Q: How does a nanobody grip a site crowded with arginines and lysines, with an aspartate among them and little hydrophobic surface? The target is an Spx/MgsR family RNA polymerase-binding regulatory protein from Aquisalimonas, or possibly one domain of it.

Target sequence: MVMLYGIRNCDTCRKALKWLESAGIEAGFHDFRRDGVPEARVQHWLQTLGAEQVISRRSPTWRKLGDADRARVDTAPVALVQEWPNLIRRPVLEDGGDVVVGFREAEYAERFGGGAA

Starting nanobody: QVQLQESGGGLVQAGGSLRLSCAASGSISTIDYMGWYRQAPGKEREFVATIDIDGDTNYADSVKGRFTISRDNAKNTVYLQMNSLKPEDTAVYYCAVLKEGDYSGQEDMEYWGQGTQVTVSS

The predicted pose of the binder on its target:
């Protein structure tokens, strides 16, 4: 099953959802603000892609953090993003064990092999 | 601090055109992302278009092919050329900027204008 994680009203998340629907791909959606940031999923994303890909150190949320909280990216990154979900680059796609961050139409099209509607 | 001043809104008949402008001022040297968002009465604010410092653009599907975003980096000004306007384009249009950083969506915009009304009559 394909799962998309992010924020429902985020333009990139909505674009990804619409692309999946138009491609005939059934996908669930997990909203970080409604459903929380799931620890086991974030651990998987970090293990698969690394913190540089998953956690934005260039967002306004990151700039508002104090030095102690920024250091948590190295010591407790899951707890950090659970407290500040906007640090997670959006959307996160899971397709089986595979993880993709961000929405690029060409990348989705390649992944799903021109998926049938 | 960054201040945003929108202009160019107004009343226009369906099929017509408007050009919105938004000038950023204050303590700024560069702006990574500039964009336009809109909010119709009783609806949530929605994405219209963004443009990054290199000129790469992104559009909502509902406006693609009709609206063109552009920017003048020397003036820190973003424009929205709106052609073939429809009554459903009626909304308050907001300019927003992200001065520095990664953009994953509208929740990353740092500074917002006060908005300019666009009304498209049938």
């Amino acid at each position: 099953m394909v799962m998309l994680y992010g924020i429902r009203n985020c333009d990139t998340c909505r674009k990804a959802l619409k692309w999946l629907e138009s491609a005939g791909i059934e996908a669930g959606f997990h909203d970080f603000r409604r459903d929380g940031v799931p620890e086991a999923r974030v651990q998987h994303w970090l293990q698969t892609l690394g913190a540089e890909q998953v956690i934005s150190r260039r967002s306004p949320t990151w700039r508002k953090l104090g030095d102690a909280d920024r250091a948590r990216v190295d010591t407790a990154p899951v707890a950090l993003v659970q407290e500040w979900p906007n640090l997670i680059r959006r959307p996160v796609l899971e397709d089986g064990g595979d993880v993709v961050v961000g929405f690029r139409e060409a990348e989705y099209a390649e992944r799903f092999g021109g998926g049938a509607a | 601090q960054v201040q945003l001043q929108e202009s160019g809104g107004g009343l226009v008949q369906a099929g017509g055109s408007l050009r919105l402008s938004c000038a950023a001022s204050g303590s700024i040297s560069t702006i990574d992302y500039m964009g336009w968002y809109r909010q119709a009465p009783g609806k949530e604010r929605e994405f219209v278009a963004t443009i990054d410092i290199d000129g790469d653009t992104n559009y909502a599907d509902s406006v693609k092919g009709r609206f063109t975003i552009s920017r003048d980096n020397a003036k820190n000004t973003v424009y929205l050329q709106m052609n073939s306007l429809k009554p459903e384009d009626t909304a308050v249009y907001y300019c927003a900027v992200l001065k520095e950083g990664d953009y994953s969506g509208q929740e990353d915009m740092e500074y917002w204008g006060q908005g300019t009304q666009v009304t498209v009559s049938s």

A: The starting design relies largely on charge pairing. Numbered sequentially along each chain, rather than by an antibody scheme, its CDR3 residues Asp102, Asp108 and Glu110 form salt bridges with target arginines, while its Tyr103 hydrogen-bonds to target Asp11. All structures and binding effects here are computed predictions, not laboratory measurements. Each step mutates the parent, the best design so far.

Q: What comes of proline in place of Asp102, methionine in place of Ser104 and aspartate in place of Glu110?

A: Predicted affinity falls. Asp102 pairs with target Arg58 and Arg89 and hydrogen-bonds to target Ser56, while Ser104 meets target Thr12 and Arg90. Proline lacks both the charge and a backbone NH, and a shorter acid at 110 may miss target Arg63. The variant has no reliable pose, so these reasons are inferences.

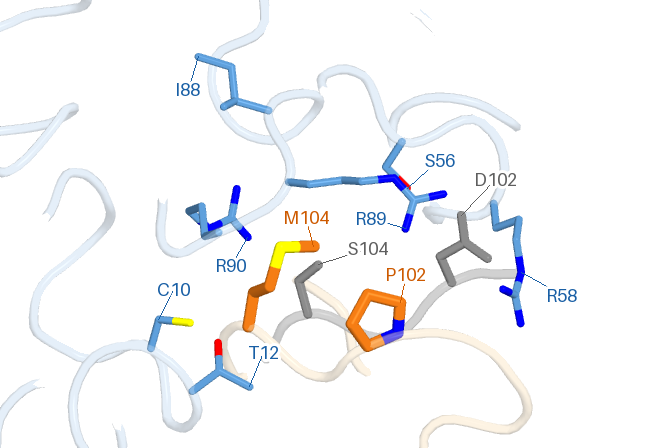
Methionine at 104 and proline at 102 near target Thr12, Arg58 and Arg89, with old side chains gray, new ones orange and target residues blue. The close-ups each come from a single predicted structure, whose polar contacts are dashed; only those that persist from model to model count as bonds in the text.

Q: And glutamine in place of Tyr103, with tyrosine in place of Ser104?

A: That is a predicted gain, and it becomes the parent. The two positions roughly trade partners. Tyr104 takes over packing against target Asp11 and bonds to it backbone to backbone. Gln103 lies against target Arg89 and Arg90, hydrogen-bonding to the target backbone at Asn86, Ile88 and Arg90, a role that suits an amide. Elsewhere, binder Asp56 gains a salt bridge to target Lys15, though some hydrogen bonds disappear. Neither mutation can take the credit alone.

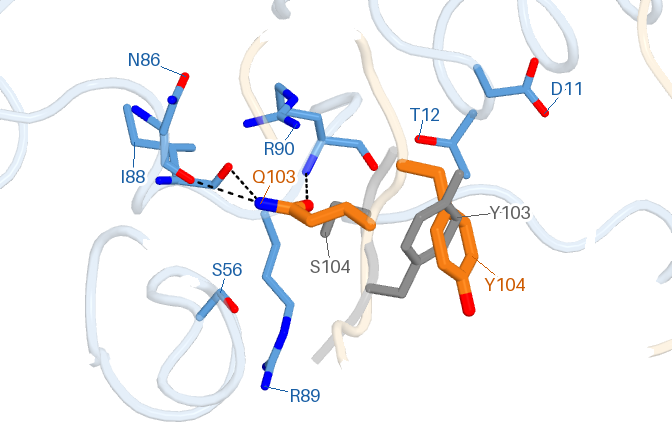
Glutamine at 103 and tyrosine at 104, with target Asp11, Asn86, Arg89 and Arg90.

Q: What about lysine in place of Leu98, arginine in place of Glu100 and methionine in place of Glu110?

A: Predicted affinity falls sharply. In the parent, Leu98 and Glu110 rest on target Pro60, and the glutamates pair with target Arg58 and Arg63. The new contacts are uncertain, but removing two acids and adding two bases beside arginines probably turns attraction into repulsion.

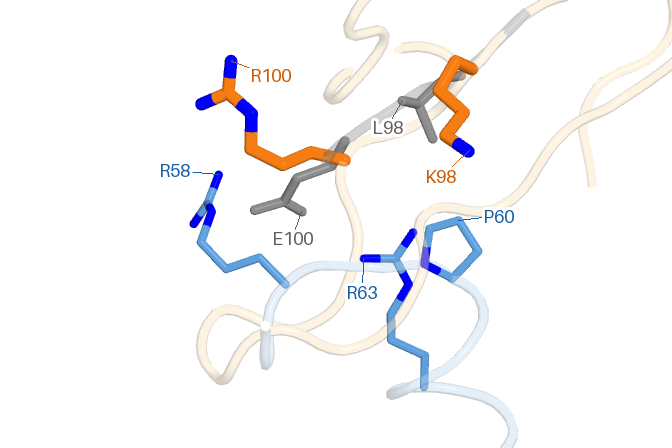
Arginine at 100 and lysine at 98, overlaid on the parent's pose by target Arg58, Pro60 and Arg63.

Q: How does asparagine in place of Asp102 fare with lysine in place of Tyr104?

A: The pair is predicted to be very damaging, and no convincing complex emerges. Asparagine keeps aspartate's shape but cannot form its salt bridge to target Arg89. Lysine removes the ring lying on target Asp11 and, although it could pair with that acid, may be repelled by nearby arginines.

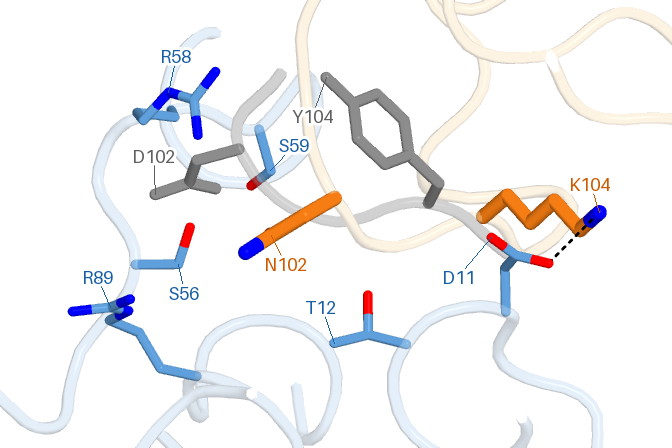
Lysine at 104 and asparagine at 102, with target Asp11, Arg58 and Arg89.

Q: Suppose the step puts serine in place of Asp56, phenylalanine in place of Gly105 and proline in place of Glu110?

A: A large predicted loss follows. The acids that pair with target Lys15 and Arg63 are both gone. Gly105 only grazes target Asn9, Cys10 and Asp11, but may give the loop flexibility it needs. Without a dependable pose, that remains conjecture.

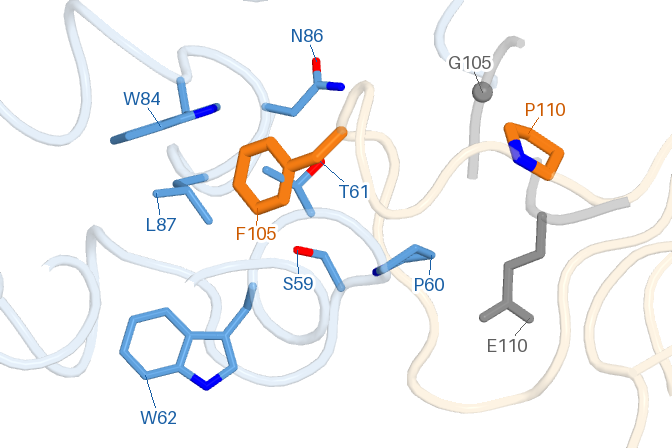
Phenylalanine at 105 and proline at 110, overlaid on the parent's pose with target Pro60, Trp62 and Asn86.

Q: What of serine in place of Gly101 and alanine in place of Asp108?

A: They are predicted to be very harmful. Gly101 hardly contacts target Arg58, whereas Asp108 forms a salt bridge with target Arg90 that alanine cannot make. The variant's placement is unresolved, and either the missing charge or a less flexible loop could be responsible.

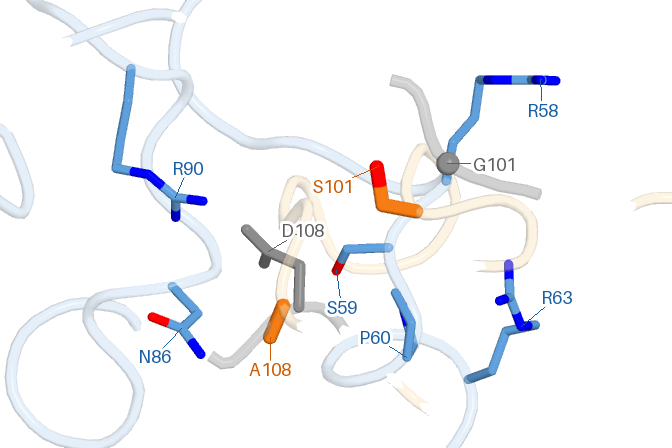
Alanine at 108 and serine at 101, set on the parent's pose near target Arg58 and Arg90.

Q: And glutamine in place of Asp102, with tryptophan in place of Gln103?

A: Predicted affinity falls steeply, with no trustworthy pose. Position 102 again loses the charge facing target Arg89, and a bulky indole is unlikely to reproduce the hydrogen bonds from Gln103 to the target backbone.

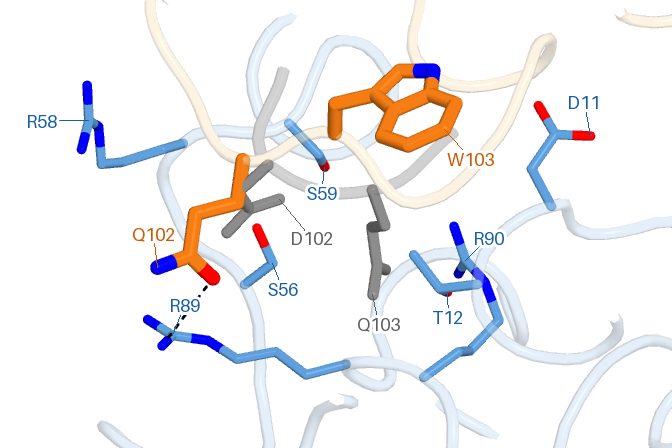
Tryptophan at 103 and glutamine at 102, with target Arg58, Arg89 and Arg90.

Q: What happens with phenylalanine in place of Tyr33 and histidine in place of Glu107?

A: The pair is predicted to be tolerated, with about the same affinity, so the parent stays. Neither ring at 33 touches the target steadily. Glu107 packs against target Ile7 and forms a salt bridge with target Arg33, while histidine keeps that arginine through packing and a hydrogen bond. Binder Asp108 gains a hydrogen bond as binder Thr50 and Gln106 lose theirs. This salt bridge therefore looks replaceable.

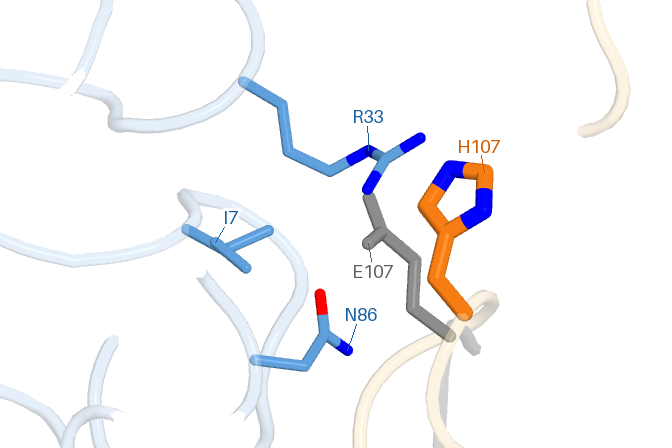
Histidine at 107, with target Ile7, Arg33 and Asn86.

Q: How about tryptophan in place of Tyr33, asparagine in place of Gly101 and glycine in place of Asp108?

A: The predicted loss is large, and the binding geometry is unclear. Tyr33 and Gly101 offer little contact to lose, which suggests the missing salt bridge from Asp108 to target Arg90 as a cause. Added bulk or an altered loop shape could matter too.

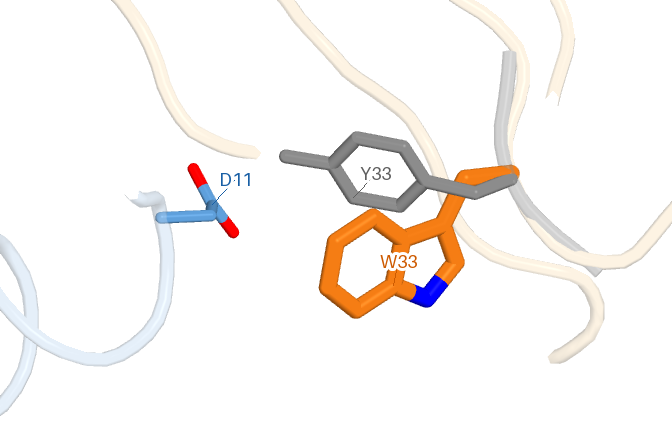
Tryptophan at 33, overlaid on the parent's pose near target Asp11.

Q: And isoleucine in place of Asp56, with asparagine in place of Asp102?

A: This step is predicted to be harmful. It neutralizes the partners of target Lys15 and Arg89. Asparagine might still hydrogen-bond to target Ser56, but there is no secure pose to show it.

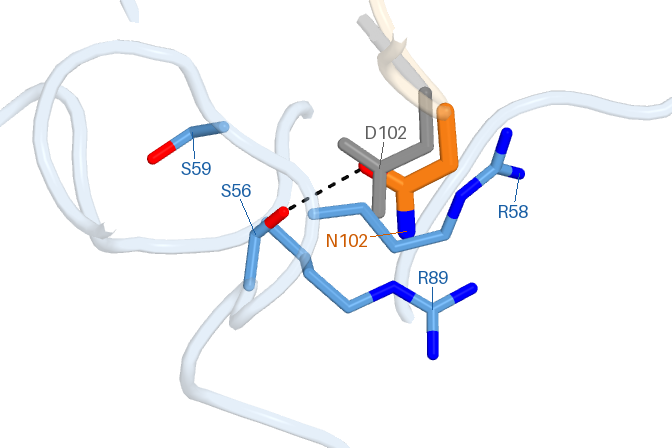
Asparagine at 102, with target Ser56, Arg58 and Arg89.

Q: What follows from lysine in place of Tyr33, glycine in place of Asp56 and histidine in place of Tyr104?

A: Predicted affinity falls a long way. The salt bridge to target Lys15 is forfeited, and the ring against target Asp11 shrinks. New contacts cannot be assigned, but a more positive binder plausibly suits this basic site poorly.

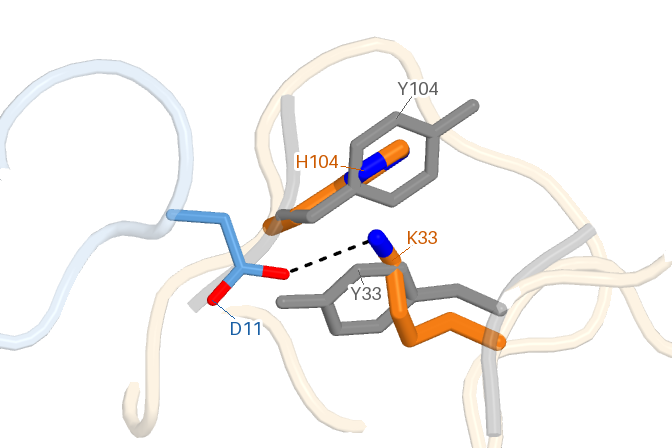
Histidine at 104 and lysine at 33, with target Asp11.

Q: What about glycine in place of Tyr104 and leucine in place of Gln106?

A: Predicted affinity rises, and both mutations carry forward. Glycine gives up the packing on target Asp11 but keeps the backbone hydrogen bond, which needs no side chain. Leucine only brushes target Asn9, where glutamine makes hydrogen bonds. Meanwhile, binder Asp102 gains a salt bridge to target Arg58, binder Gln103 shifts onto target Cys10 and Thr12, and binder Asp56 loses target Lys15. The loop may settle better overall, though the contacts do not clearly explain the gain.

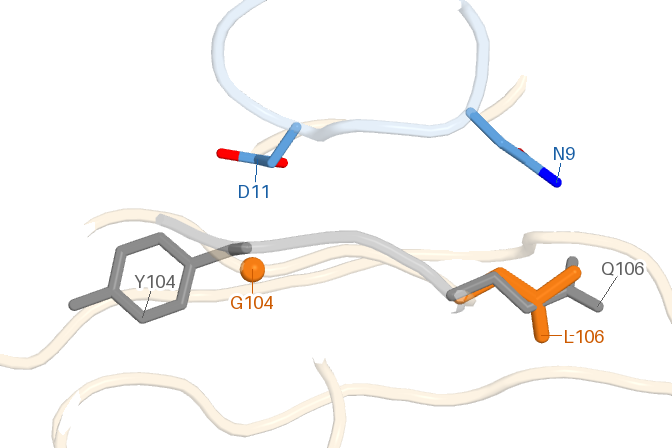
Glycine at 104 and leucine at 106, with target Asn9 and Asp11.

Q: And tryptophan in place of Glu100, tyrosine in place of Asp102 and tryptophan in place of Gly105?

A: Together they are predicted to be severely damaging. The two acids pair with target Arg58, Arg63 and Arg89. Aromatic rings can stack on arginine, but no credible pose appears here, perhaps because charge is lost and the loop is crowded.

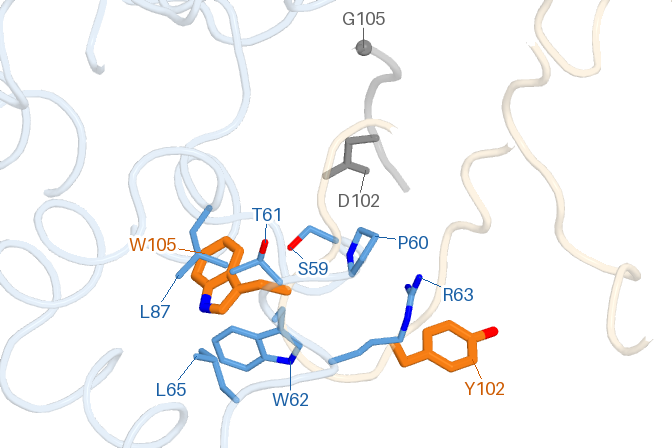
Tyrosine at 102 and tryptophan at 105, laid over the parent's pose near target Pro60, Trp62 and Arg63.

Q: How does histidine in place of Tyr33 do with isoleucine in place of Glu110?

A: It brings a large predicted loss. In this parent, Tyr33 rests against target Asp11, while Glu110 covers target Pro60 and pairs with target Arg63. Isoleucine could supply packing but no charge. The variant cannot be placed with confidence, and either mutation may contribute.

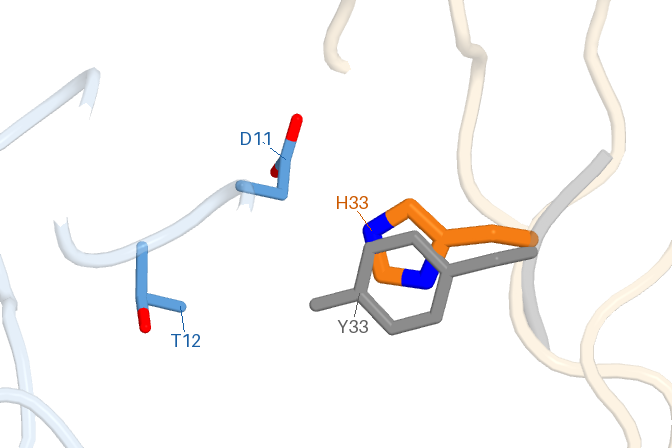
Histidine at 33, overlaid on the parent's pose by target Asp11 and Thr12.

Q: What of arginine in place of Asp54, tyrosine in place of Gln103 and tyrosine in place of Gly104?

A: The step is predicted to be advantageous and gives the new parent. Where Gln103 lies against target Cys10, Thr12 and Arg90, the restored Tyr103 packs against target Asp11 and hydrogen-bonds to it. The backbone at 104 switches from target Asp11 to Thr12, and the new ring lies along target Arg89 and Arg90, hydrogen-bonding to the former. Tyrosine's flat face and hydroxyl plausibly suit those arginines. Arg54 makes no stable contact, and its share is unknown.

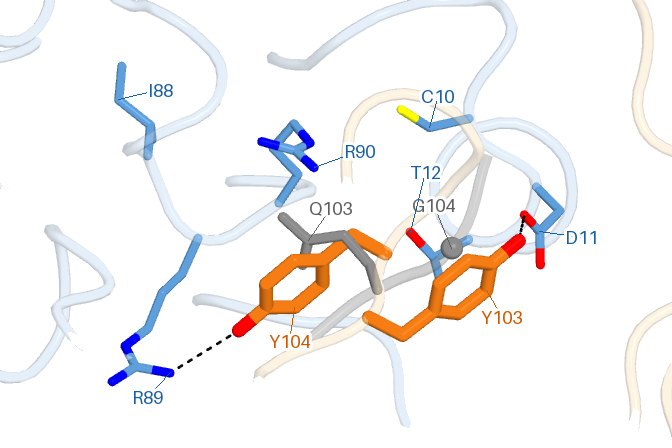
Tyrosines at 103 and 104, with target Asp11, Thr12, Arg89 and Arg90.

Q: And tyrosine in place of Gly101, glutamate in place of Asp102 and lysine in place of Tyr104?

A: Predicted affinity falls heavily, leaving the pose uncertain. Lysine puts a positive charge where Tyr104 meets target Arg89 and Arg90. Glutamate keeps the charge at 102 but may be too long to fit by target Ser56, and tyrosine adds bulk where glycine skims target Arg58 and Arg63.

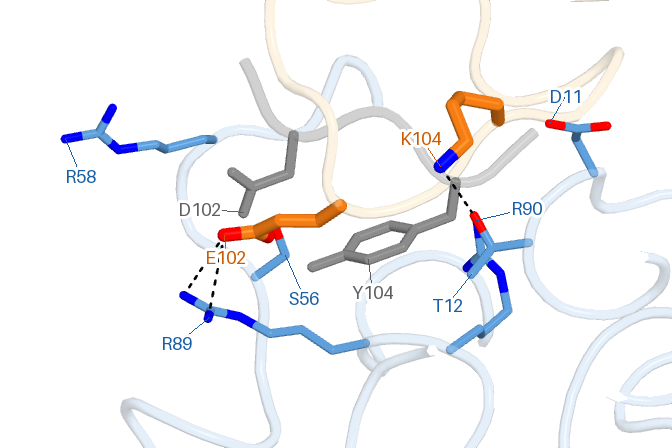
Lysine at 104 and glutamate at 102, with target Ser56, Arg58, Arg89 and Arg90.

Q: Which design comes out best overall?

A: The one from the fifteenth step, which differs from the start by Arg54, Tyr104 and Leu106. Its predicted gain over the start is large, and its modelled interface is moderately confident.

Final nanobody: QVQLQESGGGLVQAGGSLRLSCAASGSISTIDYMGWYRQAPGKEREFVATIDIRGDTNYADSVKGRFTISRDNAKNTVYLQMNSLKPEDTAVYYCAVLKEGDYYGLEDMEYWGQGTQVTVSS

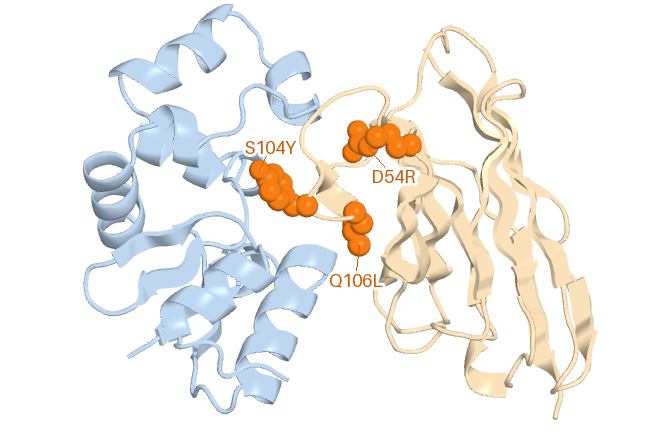
The whole final complex, with the target pale blue, the binder pale orange and side chains that differ from the start as orange spheres.

Q: So what does this target want from a binder?

A: The predictions favor an acidic CDR3, with Asp102 facing target Arg58 and Arg89, Asp108 facing target Arg90, and Glu110 facing target Arg63. Packing complements the charges: binder Leu98 on target Pro60, binder Tyr103 and framework Phe47 on target Asp11, and binder Tyr104 along target Arg89 and Arg90. Binder positions 103 and 104 seem best chosen together, since they can exchange partners, and 107 tolerates histidine.

The predictions disfavor variants that replace the binder's acids at 102, 108 or 110, enlarge its Gly101 or Gly105, or put positive charge at 98, 100 or 104. Every step combines mutations, so these are patterns across variants rather than isolated effects of single residues.